# Substitutions in a minibinder against a Microbacterium septum formation-related domain-containing protein

Target, the septum formation-related domain-containing protein (possibly one domain of it): MILRTRTARTLLMGGALLAATSLAGCGQISSLLGGSQRDSETNEVTEAGTDSVFDIQVGDCMAEPTEDTVTDVEVVPCSEEHDYEFYYEYELDLGDDYATANAQIDDDASQKCYDAFTDFVGIPVEESASLTFSYYVPSLQSWGDGDRQIQCMVLEVDENNDIVPVTGTLKGSKR

Starting binder: MRVPRDEDVYVVLKDPDGELVTVRFSPEQLERGRAVTFRPNYRYLVSYDKKSKRFHIRPIPPR

The predicted pose of the binder on its target:
């Protein structure tokens, strides 16, 4: 009796479609884990997701976080509406004592983010009609874990200093 | 408010605990903004917007 032949035939064919695993560069696996998706050649975000703030990269676009301490961020393709675009990052060189370094961060980051803004946007911030910059800094806790990074972001604001969502990159925009 | 081009400006701000803090802005800082740390946990970017003639204050959060 050939009862098993038909059942086995159907079930085994389903297994061959696991070649859809095109295991090389399977970006959909990252989406299933909640992270953003990226183009393998350009590294640009192609699908929105929640990423660690420590994993964002220059050129990434994101929504404004709502927490007092930033840990996770919603990263989106820059072609979609976003609040921030990261344009520069660097490591502080202010020694290992948090209190001493923290007292110097604002002078250091303000200067470096200001200079990098001009390189990224194409005009200085004071010549922009509506663009400004801000930055993320280490907390005491992340400093204790070895964090020394400053992340600079550009945003658009209105006359009340409220964020105006942006679509498209601000790189080279001269706005 | 009118801001002198080549003189420092002193702005009185109220921190989240209600304490007054005086911040000095040079002419360059008025053009570019400056960050102000009132206390270890209160970091803000403060800038002057020439069009609205108002100071803008934005929290700078840690990560």
């Amino acid at each position: 009796m050939i009862l098993r032949t038909r059942t086995a035939r159907t079930l085994l064919m389903g297994g061959a479609l696991l070649a859809a695993t095109s295991l090389a560069g399977c970006g959909q696996i990252s989406s299933l884990l909640g992270g953003s998706q990226r183009d393998s050649e350009t590294n640009e975000v192609t699908e929105a997701g929640t990423d660690s703030v420590f994993d964002i990269q220059v050129g990434d676009c994101m929504a404004e976080p709502t927490e007092d301490t930033v840990t996770d961020v919603e990263v989106v393709p820059c072609s979609e509406e976003h609040d921030y675009e990261f344009y520069y990052e660097y490591e502080l060189d202010l020694g290992d004592d948090y209190a001493t370094a923290n007292a110097q961060i604002d002078d250091d980051a303000s200067q470096k983010c200001y200079d990098a803004f001009t390189d990224f946007v194409g005009i200085p911030v004071e010549e922009s009609a509506s663009l400004t910059f801000s930055y993320y800094v280490p907390s005491l806790q992340s400093w204790g874990d070895g964090d020394r990074q400053i992340q600079c972001m550009v945003l658009e604001v209105d006359e009340n200093n409220d964020i105006v969502p942006v679509t498209g990159t601000l790189k080279g925009s001269k706005r | 408010m009118r801001v002198p081009r080549d003189e420092d400006v002193y702005v009185v701000l109220k921190d989240p605990d209600g304490e007054l803090v005086t911040v000095r802005f040079s002419p360059e800082q008025l053009e570019r903004g400056r960050a102000v740390t009132f206390r270890p946990n209160y970091r803000y970017l403060v800038s002057y917007d020439k069009k609205s003639k108002r100071f803008h204050i934005r929290p700078i959060p840690p990560r």

All structures and binding effects described here were predicted by computation, and none was measured.

## Variant 1

Changing the starting binder from R to Y at position 43 and H to Q at position 56 was predicted to impair binding. Both sat on strands: R43 had formed a salt bridge with target D106 and hydrogen bonds with N102, while H56 had lain against target E159 and N161. No reliable complex emerged, and the substitutions' effects could not be separated.

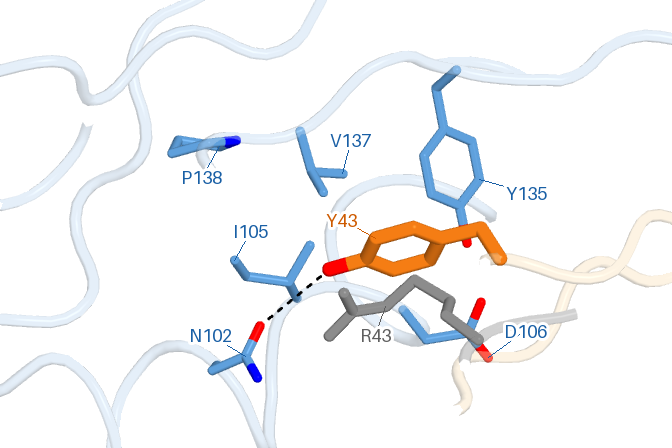
R to Y at position 43, with the old side chain gray, the new one orange, and target residues including N102, D106 and V137 blue. These views use one predicted model apiece and draw its polar contacts as dashes; the text goes by what most predictions agree on, which may be fewer bonds.

## Variant 2

With R to K at position 58, the modelled interaction got weaker. This strand arginine had rested on target L155 and hydrogen-bonded to N161. Lysine preserved the charge, yet the binder's placement became uncertain, so a positive charge here was evidently not sufficient.

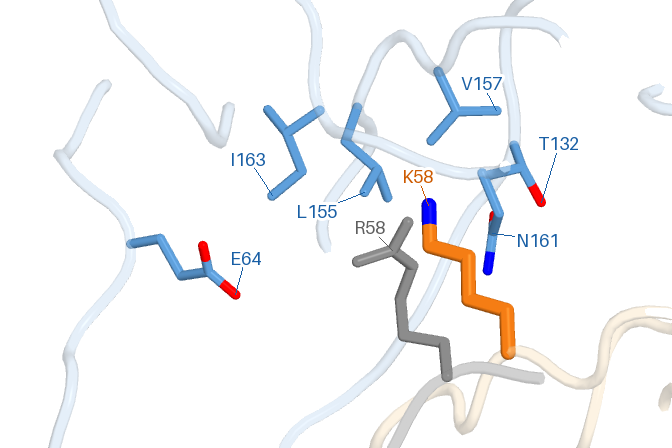
R to K at position 58, overlaid on the parent's pose, near target L155, V157 and N161.

## Variant 3

R to K at position 43 was predicted to be harmful, and no dependable pose was found. Lysine could in principle pair with target D106, but arginine's broad guanidinium group offers more hydrogen-bond donors and may have suited that site better.

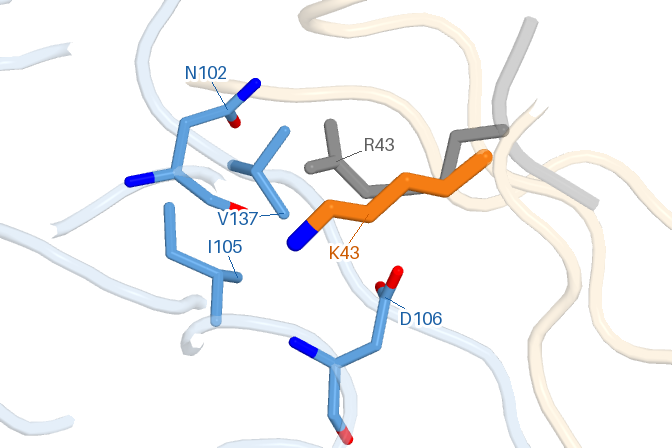
R to K at position 43, overlaid on the parent's pose, beside target N102, D106 and V137.

## Variant 4

Substituting R to N at position 43 also weakened the modelled interaction and left the pose unresolved. Short, neutral asparagine could not reproduce the salt bridge to target D106. Together, the substitutions here suggested a need for both arginine's charge and its shape.

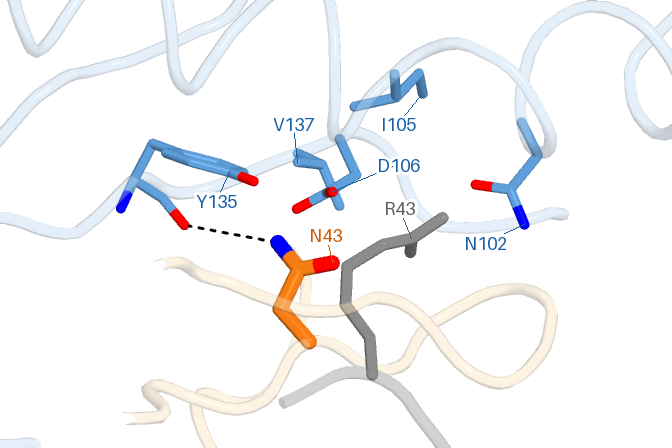
R to N at position 43, with target N102, D106 and Y135.

## Variant 5

A to N at position 35 was predicted to be damaging. The binder's small strand alanine had fitted against target D106, whereas the variant could not be placed reliably. A larger, polar side chain may have crowded the aspartate that binder R43 engaged.

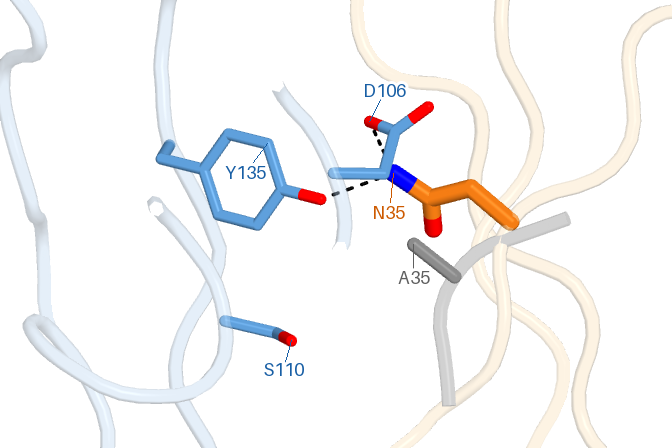
A to N at position 35, with target D106, S110 and Y135.

## Variant 6

The pair R to A at position 58 and P to A at position 62 was predicted to improve binding, and this variant became the parent. Binder A58 gave up the hydrogen bonds to target N161 but still touched L155. In the terminal loop, A62 retained proline's backbone hydrogen bond with target V70 and its contact with S139.

The pose shifted: binder E31 reached target Y114 and R32 gained hydrogen bonds to D107 and S110, while R43 and R54 each lost one. Neither substitution could be credited alone. The bonds from position 58 were dispensable here, so their loss did not readily explain variant 2.

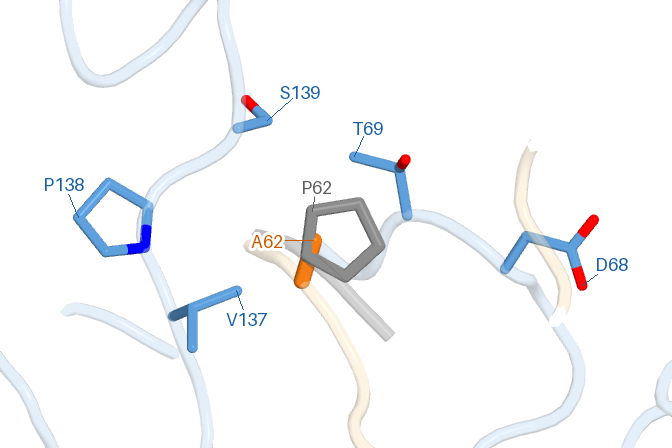
P to A at position 62, near target T69, V137 and S139.

## Variant 7

Combining R to K at position 2 with I to A at position 57 made the modelled interaction much weaker, with no trustworthy pose. Binder R2, in a loop, had lacked steady target contact. Strand residue I57 had touched target L3 and N161 and bonded to N161 through its backbone. Either substitution, or both, could have been responsible.

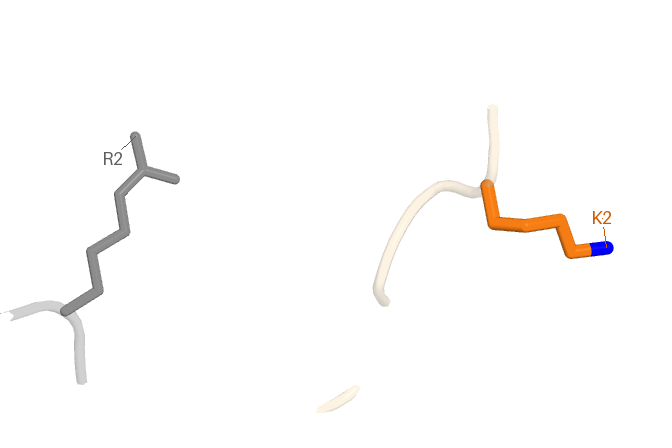
R to K at position 2, overlaid on the parent's pose, with no target residue close enough to draw.

## Variant 8

F to D at position 38 was predicted to be highly damaging. The strand phenylalanine had only grazed target T5, and aspartate made no lasting contact. Binder E31 lost target Y114 and R32 lost its bond to D107, while R34 moved against Q111 and Y114. Exchanging an aromatic ring for a charge may have disturbed the binder's own packing.

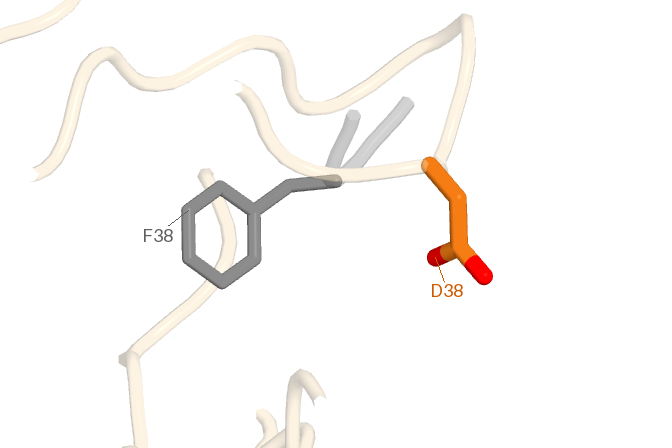
F to D at position 38, with the parent overlaid on the new pose and no target residue close enough to draw.

## Variant 9

R to L at position 32, together with H to Q at position 56, was predicted to impair binding severely. From the binder's helix, R32 had hydrogen-bonded to target D107, S110 and Q111 and leaned on Y114. H56 had covered target S130, T132 and V157. Both patches were altered at once, and no reliable complex resulted.

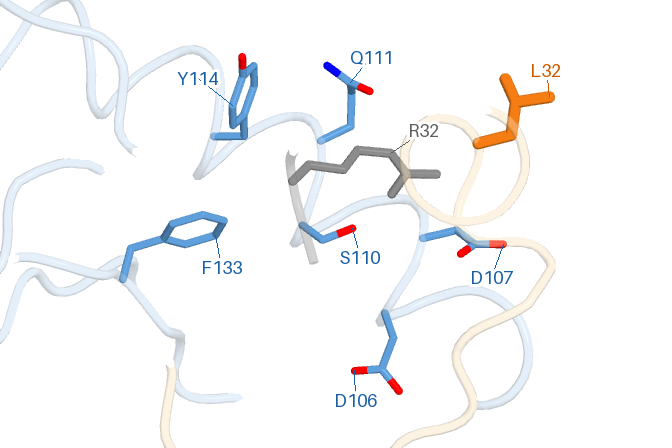
R to L at position 32, overlaid on the parent's pose, facing target D107, S110, Q111 and Y114.

## Variant 10

The modelled interaction got far weaker with Y to K at position 42. This strand tyrosine had made no steady target contact in the parent, and the variant's pose was uncertain, so the contacts offered no explanation.

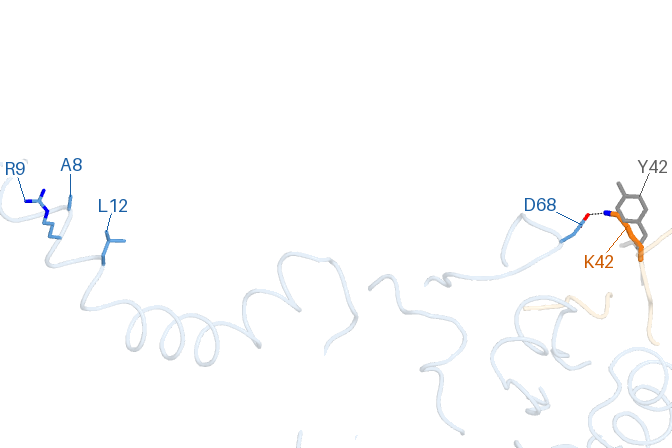
Y to K at position 42, with target A8, R9, L12 and D68.

## Variant 11

L to H at position 13 and Y to F at position 44 were jointly predicted to be harmful. On the binder's strands, L13 had touched target L3 and Y44 had hydrogen-bonded to the backbone of target R6, a bond that phenylalanine's side chain cannot make. Both contacts disappeared, and a new backbone bond from binder K51 to target E126 apparently did not compensate.

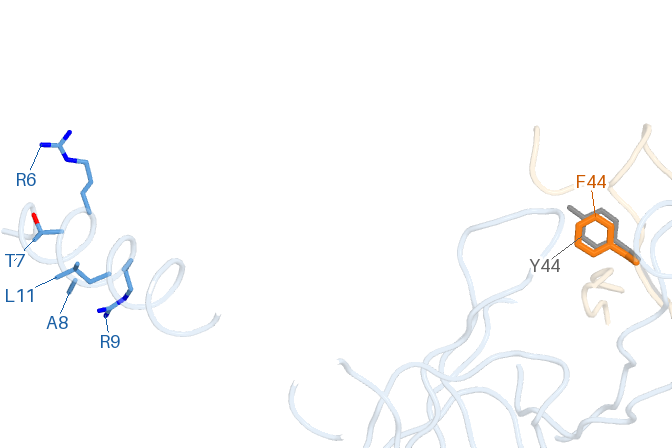
Y to F at position 44, near target R6, T7 and A8.

## Variant 12

K to T at position 14 was predicted to be very harmful, leaving the binder without a well-defined placement. The strand lysine had merely brushed target L3, too little contact to account for so large an effect.

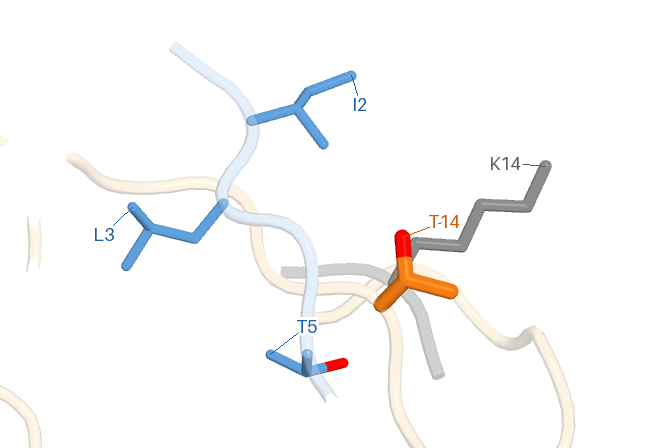
K to T at position 14, overlaid on the parent's pose, near target I2, L3 and T5.

## Variant 13

Introducing D to M at position 15 and R to N at position 63 greatly weakened the modelled interaction, and no dependable pose remained. Binder D15 had no steady target partner. The terminal R63 had lain against target V53 and F54, formed a salt bridge with D147, and hydrogen-bonded to Y136, V137, Q149 and Q151. Losing its reach and charge was the likelier cause, although it was not tested alone.

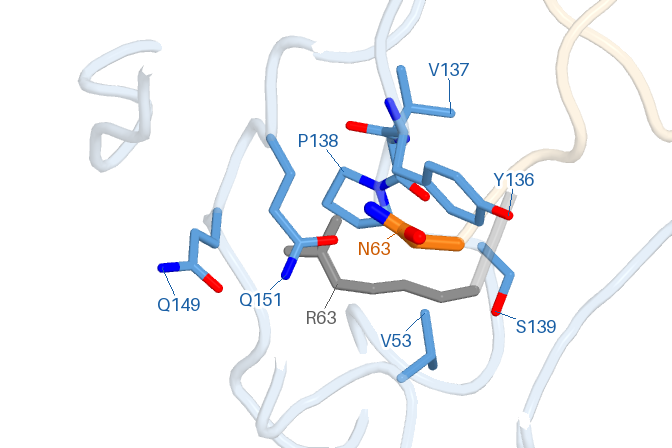
R to N at position 63, overlaid on the parent's pose, among target V53, Y136, Q149 and Q151.

## Variant 14

On its own, R to L at position 32 was predicted to be severely damaging and gave no reliable complex. Leucine's side chain could not supply arginine's hydrogen bonds to target D107, S110 and Q111, which probably helped secure the binder's helix. This substitution was thus enough to account for variant 9.

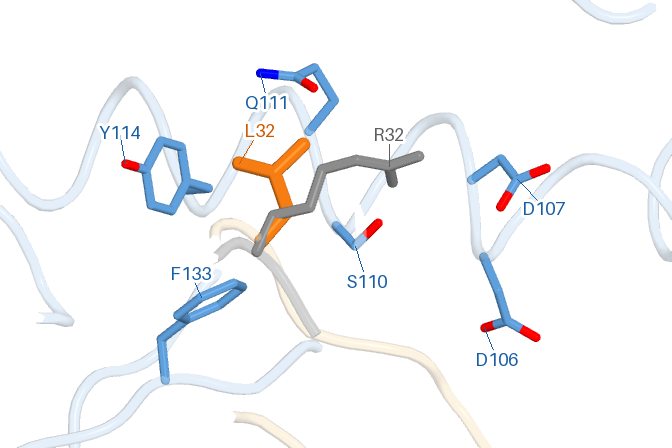
R to L at position 32, overlaid on the parent's pose, with target D107, S110, Q111 and Y114.

## Variant 15

P to Q at position 59 was predicted to impair binding sharply, and the pose became uncertain. The binder's backbone here had hydrogen-bonded to target S134. Proline's rigid ring may have held the end of the strand in a shape suited to that bond.

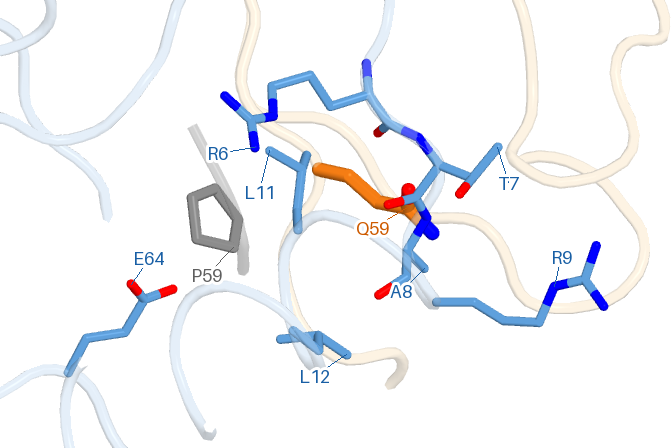
P to Q at position 59, overlaid on the parent's pose, near target R6, R9, L12 and E64.

## Variant 16

With S to R at position 47 and D to N at position 49, the modelled interaction got stronger, and both were carried into the next parent. The original strand residues had scarcely reached the target. R47 now lay against target V125 and F133 and hydrogen-bonded to T132, while N49 bonded to the backbone of V125 and S128. Elsewhere, binder R54 gained a bond to target D158 and R32 lost one to Q111.

Greater reach at 47 and a neutral hydrogen-bond donor at 49, near the acidic target E126, were both plausible contributors, but neither was isolated.

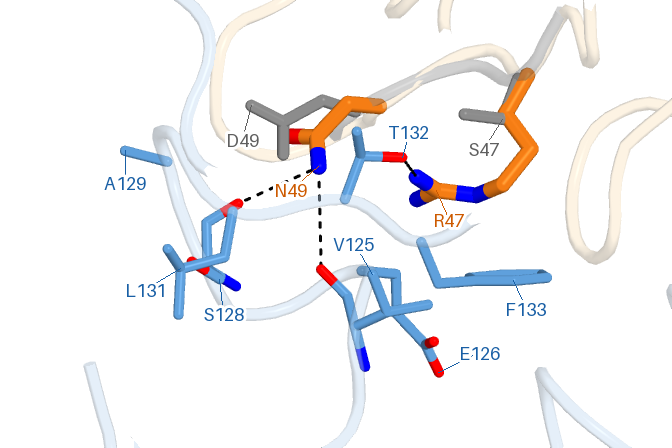
S to R at position 47 and D to N at position 49, with target V125, S128, T132 and F133.

## Variant 17

Y to K at position 42, applied to the new parent, was predicted to be advantageous and was retained. Here the tyrosine had rested against target D68, and lysine turned that contact into a salt bridge. Binder I60 also gained contact with target V137, while P59 lost I163. The contrast with variant 10 suggested that lysine helped only once position 42 already lay against D68.

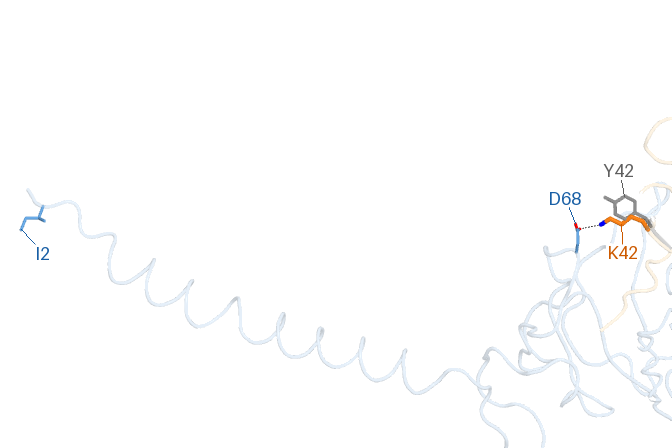
Y to K at position 42, with target I2 and D68.

## Variant 18

I to A at position 57 was predicted to be helpful, and the variant replaced the parent. Alanine kept both the backbone hydrogen bond and the packing with target N161, so the contacts did not explain the gain. Because the parent had changed since variant 7, that earlier result could not simply be assigned to position 2.

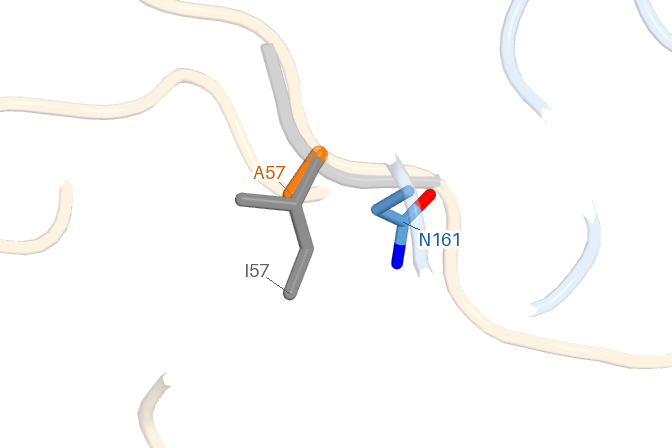
I to A at position 57, beside target N161.

## Variant 19

R to L at position 32 combined with K to L at position 51 made the modelled interaction far weaker. Binder R32 had again been bonding to target Q111 and touching Y114, but L32 made no steady contact, and neighboring E31 also lost Y114. In the loop, L51 kept lysine's contacts with target E127, S128 and A129. Binder R47 gained a salt bridge with target E126, apparently without offsetting the losses. As in variant 14, position 32 was the probable cause.

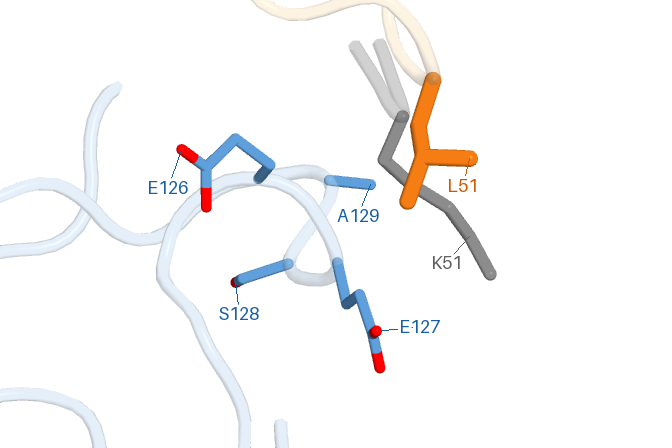
K to L at position 51, near target E127, S128 and A129.

## The best design and the target's preferences

Variant 18 was the best design, with a confidently modelled interface and much stronger predicted binding than the starting binder. It carried K42, R47, N49, A57, A58 and A62.

Its sequence: MRVPRDEDVYVVLKDPDGELVTVRFSPEQLERGRAVTFRPNKRYLVRYNKKSKRFHAAPIPAR

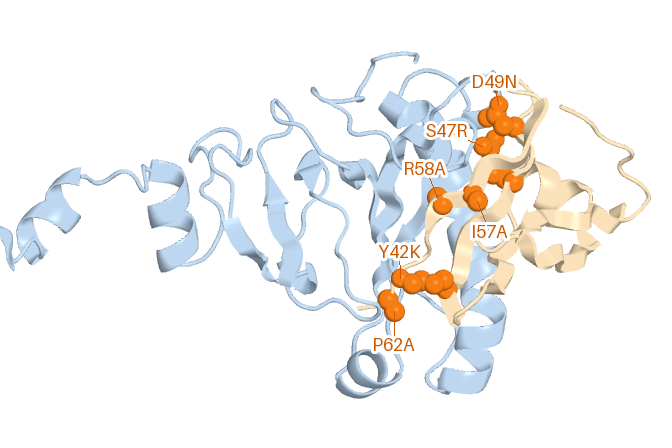
The final complex, with the target pale blue, the binder pale orange and side chains differing from the start as orange spheres.

The predictions favored arginine at binder position 32, against target Q111 and Y114, and at 43, paired with D106 alongside a small residue at 35. They also supported arginine at 63, spanning target V53, F54, D147 and Q151, though that evidence came from a double substitution. R47 and N49 were favored together along target V125 to F133, and K42 once it could meet D68.

Binder positions 55 to 62 held target N161, S134, V137 and V70 through backbone hydrogen bonds. Alanine suited 57 in the later parent and 58 and 62 as a pair, whereas 59 favored proline.

The predictions argued against leucine at 32, lysine or asparagine at 43, asparagine at 35 and lysine at 58. They also favored keeping F38 and K14 despite their slight target contact, and keeping L13 and Y44, which were only changed together. Preferences could depend on the parent, as the reversal at position 42 showed.